# Side-chain changes in a minibinder against a ferritin-like diiron protein

The target is a bacterial ferritin-like diiron domain-containing protein.

Target sequence: MDNTKVLACLNNILKLELAGVVRYTHYALMVQGPYRLSVVSWLREQAKESLTHAEAVGEHITSLGEHPTLKIGELLETHKHSTEDILNECLDHERSAIEAYYKLLKNIEGESIMLEEFSRTMIATEEMHEAELKKMLKDNF

Starting binder sequence: STPEEEAARDERNSEYAFRLFKDVIQHFKDKGVSDDIIAIFEDYLERAKNAKNADERLFILIHAFGAAQDYI

All structures and effects on binding are predicted by computation, and none was measured experimentally.

## The target's loop and neighbouring helical surface

The first variant changes the binder at two sites, N13I and I62L. N13 hydrogen-bonds to the backbone of target I72 and touches target L75, while I62 rests against target L18 and V21. Predicted binding is greatly reduced, and no reliable complex emerges. Isoleucine's inability to form a side-chain hydrogen bond may contribute, as may the altered branching at position 62.

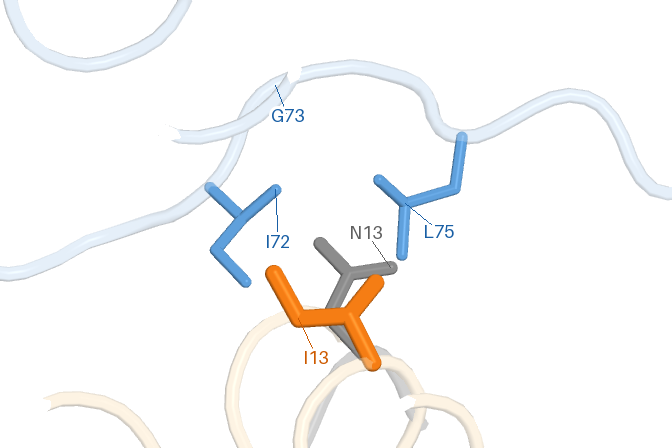
N13I on the starting pose, with the old side chain gray, the new one orange and target I72, G73 and L75 blue. Throughout, dashed lines are the polar contacts of just the one model drawn; the text follows the consensus of the predictions, so the two can differ.

The starting design remains the parent sequence for Y16H, F59L and I62T. Y16 contacts target V22, H26, L75 and E77, hydrogen-bonding to the histidine; F59 meets target L70, and I62 target L18 and V21. This variant underperforms severely in silico. Its placement is uncertain, plausibly because every change removes nonpolar surface.

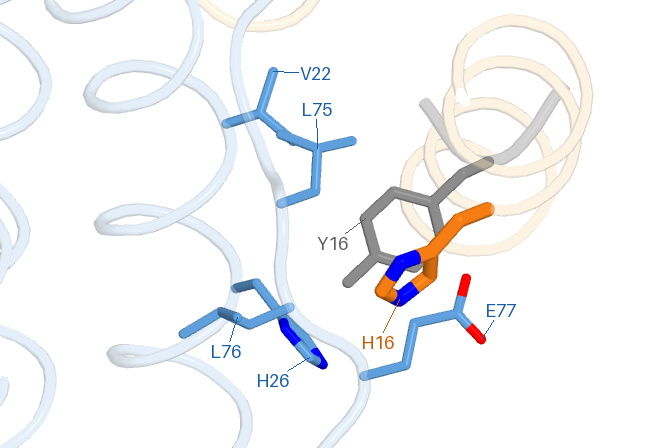
Y16H beside target V22, H26, L75 and E77.

N13F replaces the asparagine bonded to the target's loop, and D70E lengthens an aspartate that forms a salt bridge with target K48 and a backbone hydrogen bond to target R44. The pair is predicted to weaken binding greatly. F13 lies against target V22, I72 and L75 without the hydrogen bond, and E70 keeps only its backbone interaction. Added packing apparently cannot repay the lost polar contacts.

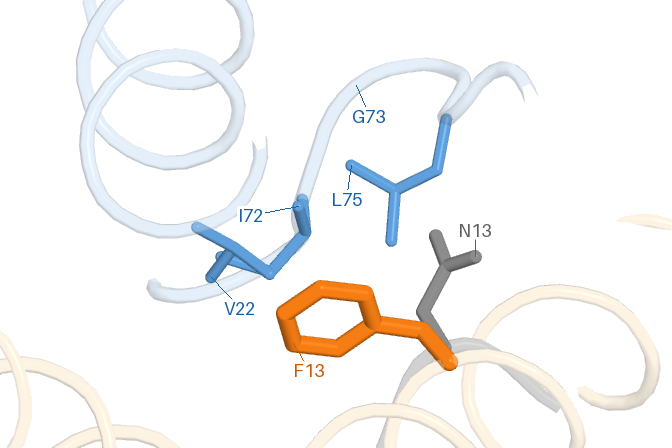
N13F among target V22, I72, G73 and L75.

L20E and H27E put acids where the binder's first helix meets target V22 and H26 (through L20) and target L29 (through H27). The result is far inferior by the score. E20 hydrogen-bonds to target H26 and E27 pairs with target R44, but position 20 leaves target V22, and binder Q69 loses its hydrogen bonds. These losses, and the cost of partly burying a charge, probably outweigh the gains.

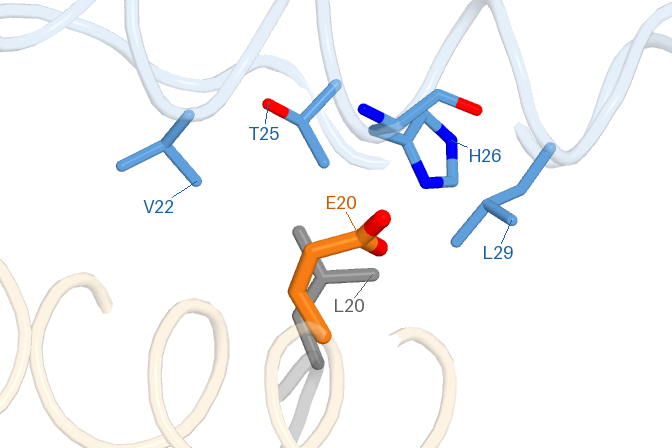
L20E with target V22, T25, H26 and L29.

## Charged contacts and adjacent packing

F59Y adds a hydroxyl to the ring touching target L70, while D70Q neutralizes the partner of target K48. Predicted binding is reduced. Y59 still meets the leucine, whereas Q70 has no lasting contact, making the missing salt bridge the likelier cause.

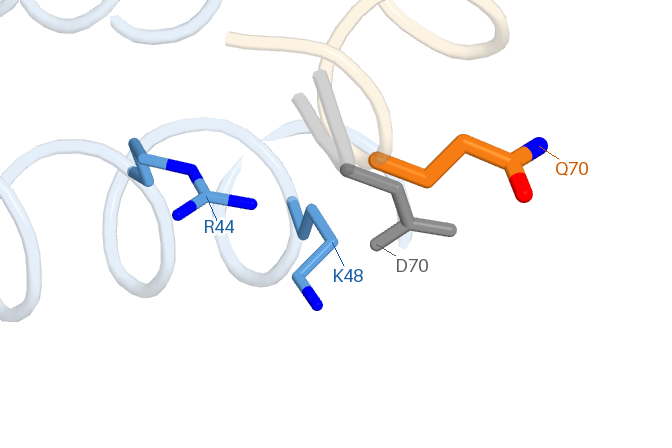
D70Q near target R44 and K48.

The next variant combines D10W and D55R. D10 forms a salt bridge with target K71, and D55 only grazes target L70. Together the changes are predicted to be highly damaging. Both new side chains reach target L70, and W10 stays against target K71, which now pairs with binder E6. Removing acids and adding a positive charge near this lysine may cost more than the packing returns.

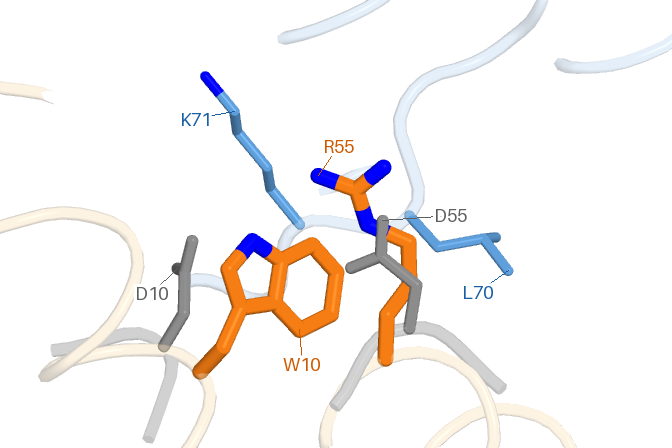
D10W and D55R beside target L70 and K71.

R19E, L20K and D70G alter, respectively, a salt bridge to target E77, packing against target V22 and H26, and a salt bridge to target K48. Predicted binding falls steeply, with no dependable bound arrangement. Repulsion from target E77 and a helix loosened by glycine are both possible causes.

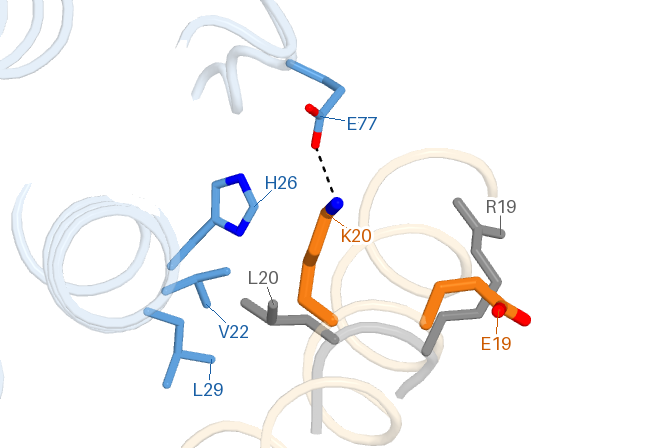
L20K and R19E with target V22, H26, L29 and E77.

## The surface around target V22 and its margins

L20F alone enlarges the side chain lying against target V22 and H26. It underperforms the parent sequence in silico. The ring contacts target T25, H26 and L29 but leaves V22, and binder R19 loses its salt bridge to target E77. Phenylalanine seems too bulky to sit where leucine does.

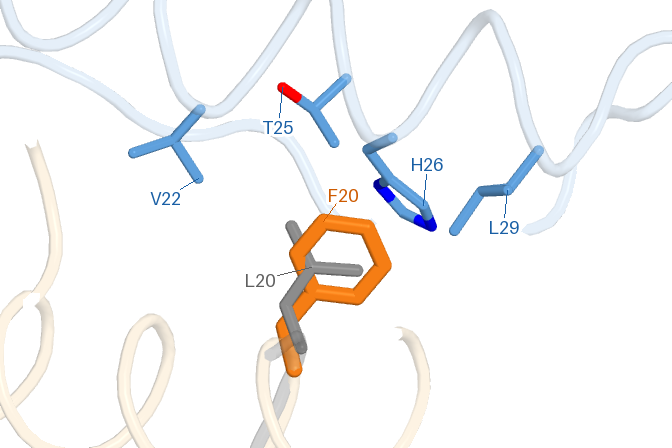
L20F against target V22, T25, H26 and L29.

L20I, D55M and I62V vary the leucine at target V22 and H26, the aspartate skimming target L70, and the isoleucine at target L18 and V21. Predicted binding is essentially unchanged, and the parent sequence is retained. I20 keeps the leucine's partners, M55 settles against target L70, and binder A17 reaches target V22, while V62 loses target V21. Similar aliphatic residues appear tolerated here, although gains and losses may be cancelling.

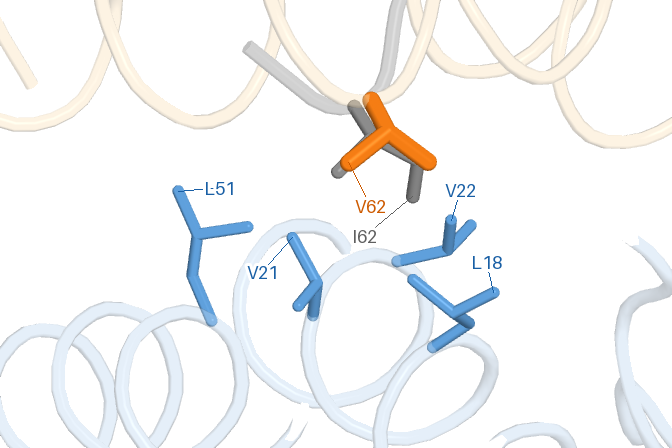
I62V with target L18, V21, V22 and L51.

V24A shortens a residue in marginal contact with target T25 and L29. It comes with F59L, at target L70, and D70L, which replaces the acid paired with target K48. The variant is much inferior by the score and cannot be placed with confidence. Smaller nonpolar side chains and the lost charge could both contribute.

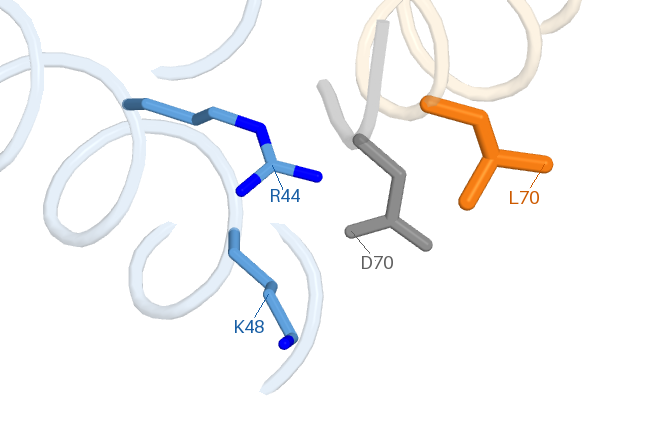
D70L near target R44 and K48.

N13I returns alongside L20I and H63N. In the parent sequence, N13 bonds to the target's loop backbone, L20 meets target V22 and H26, and H63 brushes target E55. The combination is predicted to weaken binding sharply, and its geometry is unresolved. Since L20I was part of a tolerated variant, suspicion falls on N13I, though H63N cannot be excluded.

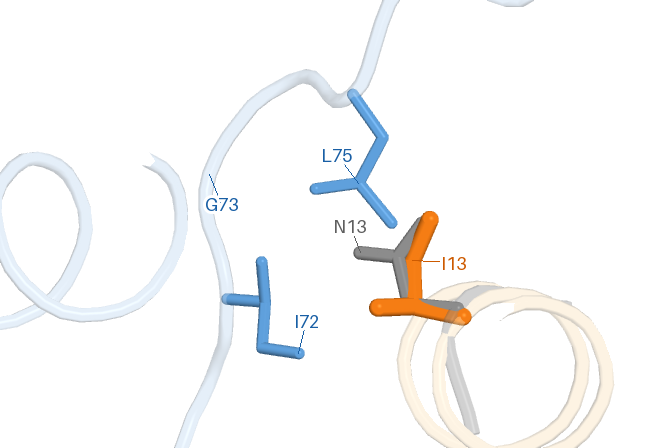
N13I on the parent pose, with target I72, G73 and L75.

## The region around target R44

L20K places a charge beside target V22 and H26. Its companion, Q69L, replaces a glutamine that hydrogen-bonds to target T25, makes a backbone hydrogen bond to target R44, and lies along target R44, A47 and K48. Predicted binding is reduced. K20 keeps its packing and pairs with target E77, but L69 touches target T25, A47 and K48 without hydrogen bonds, and binder Y16 loses its bond to target H26. The glutamine's polar contacts may be what is missed.

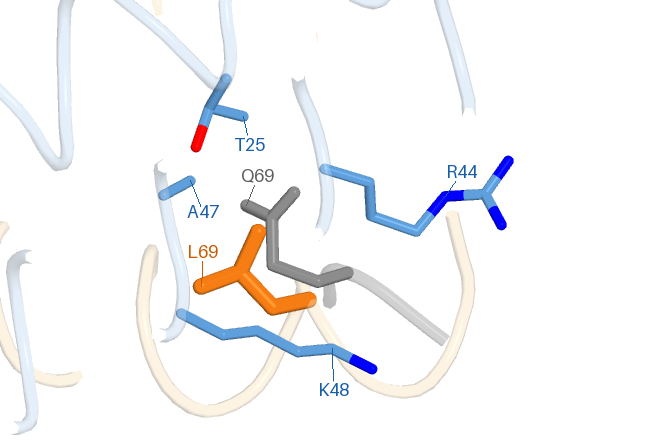
Q69L among target T25, R44, A47 and K48.

D10W, at the salt bridge to target K71, is next paired with I72Q, at the binder's terminal contact with target R44. This variant underperforms by a wide margin in silico. W10 touches the lysine without pairing its charge. Binder Q72 and H27 hydrogen-bond to target R44, but binder Q69 loses its own hydrogen bonds and binder K31 comes close to the like-charged arginine. The new bonds seem to displace a more favorable arrangement.

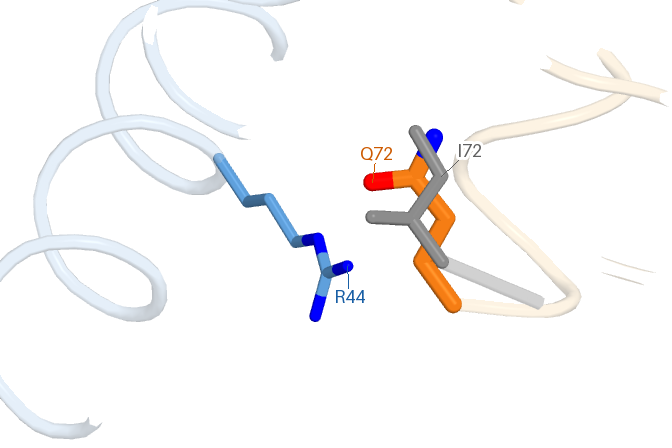
I72Q beside target R44, with the parent binder laid onto the variant's pose.

## From target H26 to the loop and the interface edges

Y16F removes the hydroxyl from a ring that hydrogen-bonds to target H26 and also touches target V22, L75 and E77. D23Q neutralizes a residue with no persistent contact. Predicted binding is improved, and this variant becomes the parent sequence. F16 keeps the ring's packing, Q23 grazes target L29, binder N13 gains a bond to the backbone of target G73, and binder D55 meets target L70. The hydroxyl appears dispensable, but neither change can be credited separately.

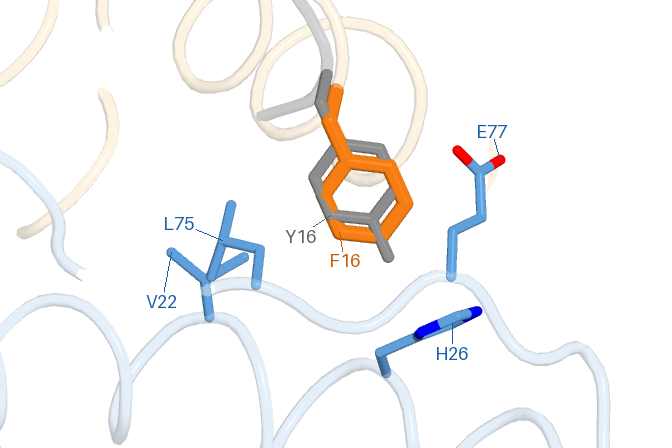
Y16F against target V22, H26, L75 and E77.

N13R replaces the asparagine that now bonds to the backbone of target I72 and G73 and touches target I72 and L75. The change is predicted to be damaging. Arginine preserves these contacts and adds packing against target G73, while binder D55 pairs with target K71. Binder L58 loses target L70, however, which suggests an unfavorable shift along the loop.

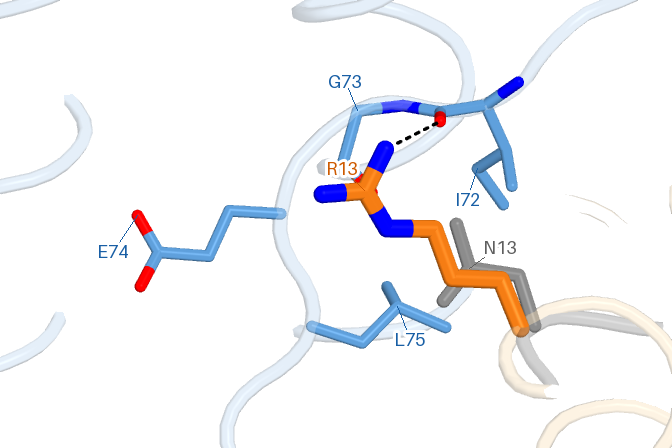
N13R along target I72, G73, E74 and L75.

Y71D exchanges a binder tyrosine that only skims target R44 for a small acid. Predicted binding is greatly reduced. D71 remains peripheral, yet binder Q69 loses its backbone bond to target R44, and binder L58 leaves target L70 and K71. The effect is probably indirect, perhaps because aspartate supports the end of the binder's third helix poorly.

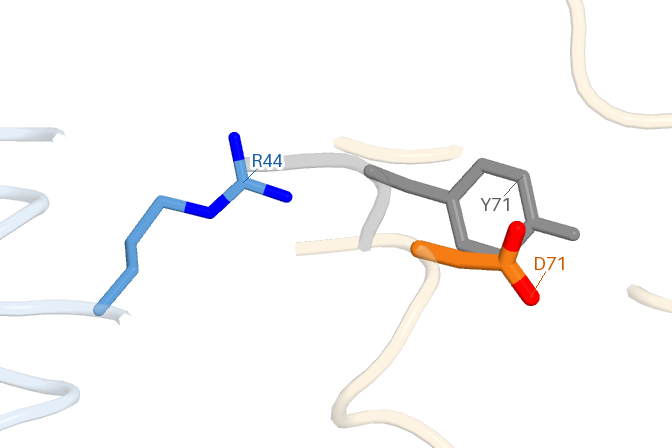
Y71D near target R44.

N13R, at the contact with the target's loop backbone, is now combined with F21M and A67E, where neither original residue steadily touches the target. The variant outperforms the parent sequence in silico, and all three changes are carried forward. R13 makes the same contacts as it does alone, while M21 and E67 stay off the interface. One or both must account for the difference from N13R alone, possibly through the binder's own helix packing; their target contacts offer no explanation.

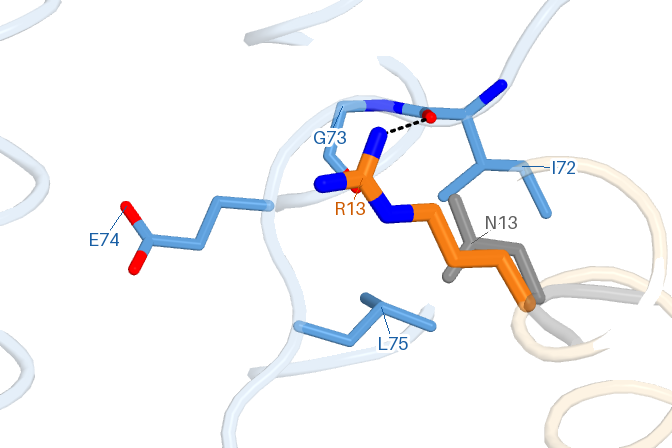
N13R with target I72, G73, E74 and L75.

## The nonpolar patch near target L18 and L70

L58I moves the branch point of a side chain touching target L70, K71 and I72. It is predicted to strengthen binding and joins the parent sequence. I58 keeps target L70 and I72 but releases K71, and binder I62 now reaches target L51. The new shape may seat the third helix more snugly on this patch.

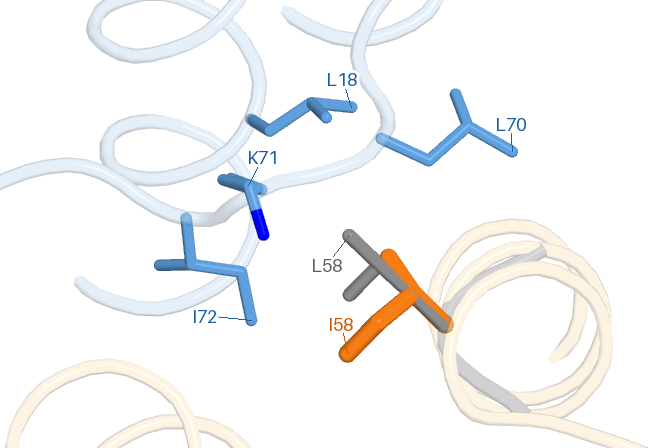
L58I among target L18, L70, K71 and I72.

I62T introduces a hydroxyl where isoleucine meets target L18, V21 and L51, and Y71M replaces the tyrosine at the fringe of target R44. The pair is far inferior by the score and is not kept. No trustworthy complex is obtained. A polar group probably suits this patch poorly, but the Y71D result suggests that losing the tyrosine could also matter.

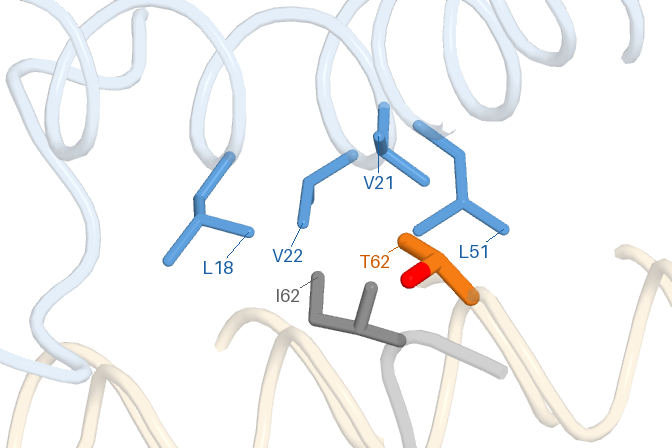
I62T on the parent pose, with target L18, V21, V22 and L51.

## The interface as a whole

The best design carries N13R, Y16F, F21M, D23Q, L58I and A67E. Its predicted binding is greatly improved over the start, and its interface is modelled with confidence.

Final binder sequence: STPEEEAARDERRSEFAFRLMKQVIQHFKDKGVSDDIIAIFEDYLERAKNAKNADERIFILIHAFGEAQDYI

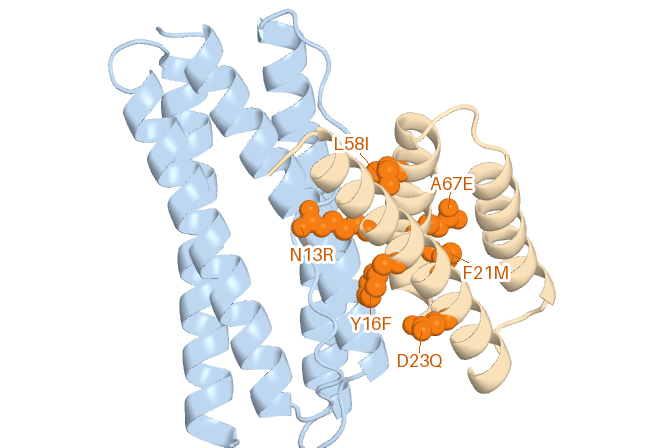
The final complex, with the target pale blue, the binder pale orange and side chains that differ from the start as orange spheres.

The predictions favor a nonpolar core contributed by the binder's first and third helices. On the first, this means phenylalanine at position 16 and leucine or isoleucine at 20, both over target V22 and H26. On the third, it means isoleucine at 58 and phenylalanine at 59 against the target's loop, a β-branched nonpolar residue at 62 against target L18, and F65, which was never varied, over target V21, V22 and T25.

Around that core, the favored binder keeps specific polar partners: aspartates at 10 and 70 for target K71 and K48, glutamine at 69 for target T25 and R44, and a hydrogen-bond donor at 13 for the target's loop backbone. Asparagine serves there, while arginine is advantageous only in the company of F21M and A67E. In the final model, binder H27, H63 and I72 complete the rim at target L29, E55 and R44, respectively.

Single changes argue most directly against phenylalanine at binder position 20 and aspartate at 71, even though the latter hardly reaches the target. With less certainty, the combined changes argue against nonpolar residues at 13, charge at 20, threonine at 62, and giving up the polar contacts at 10, 69 or 70.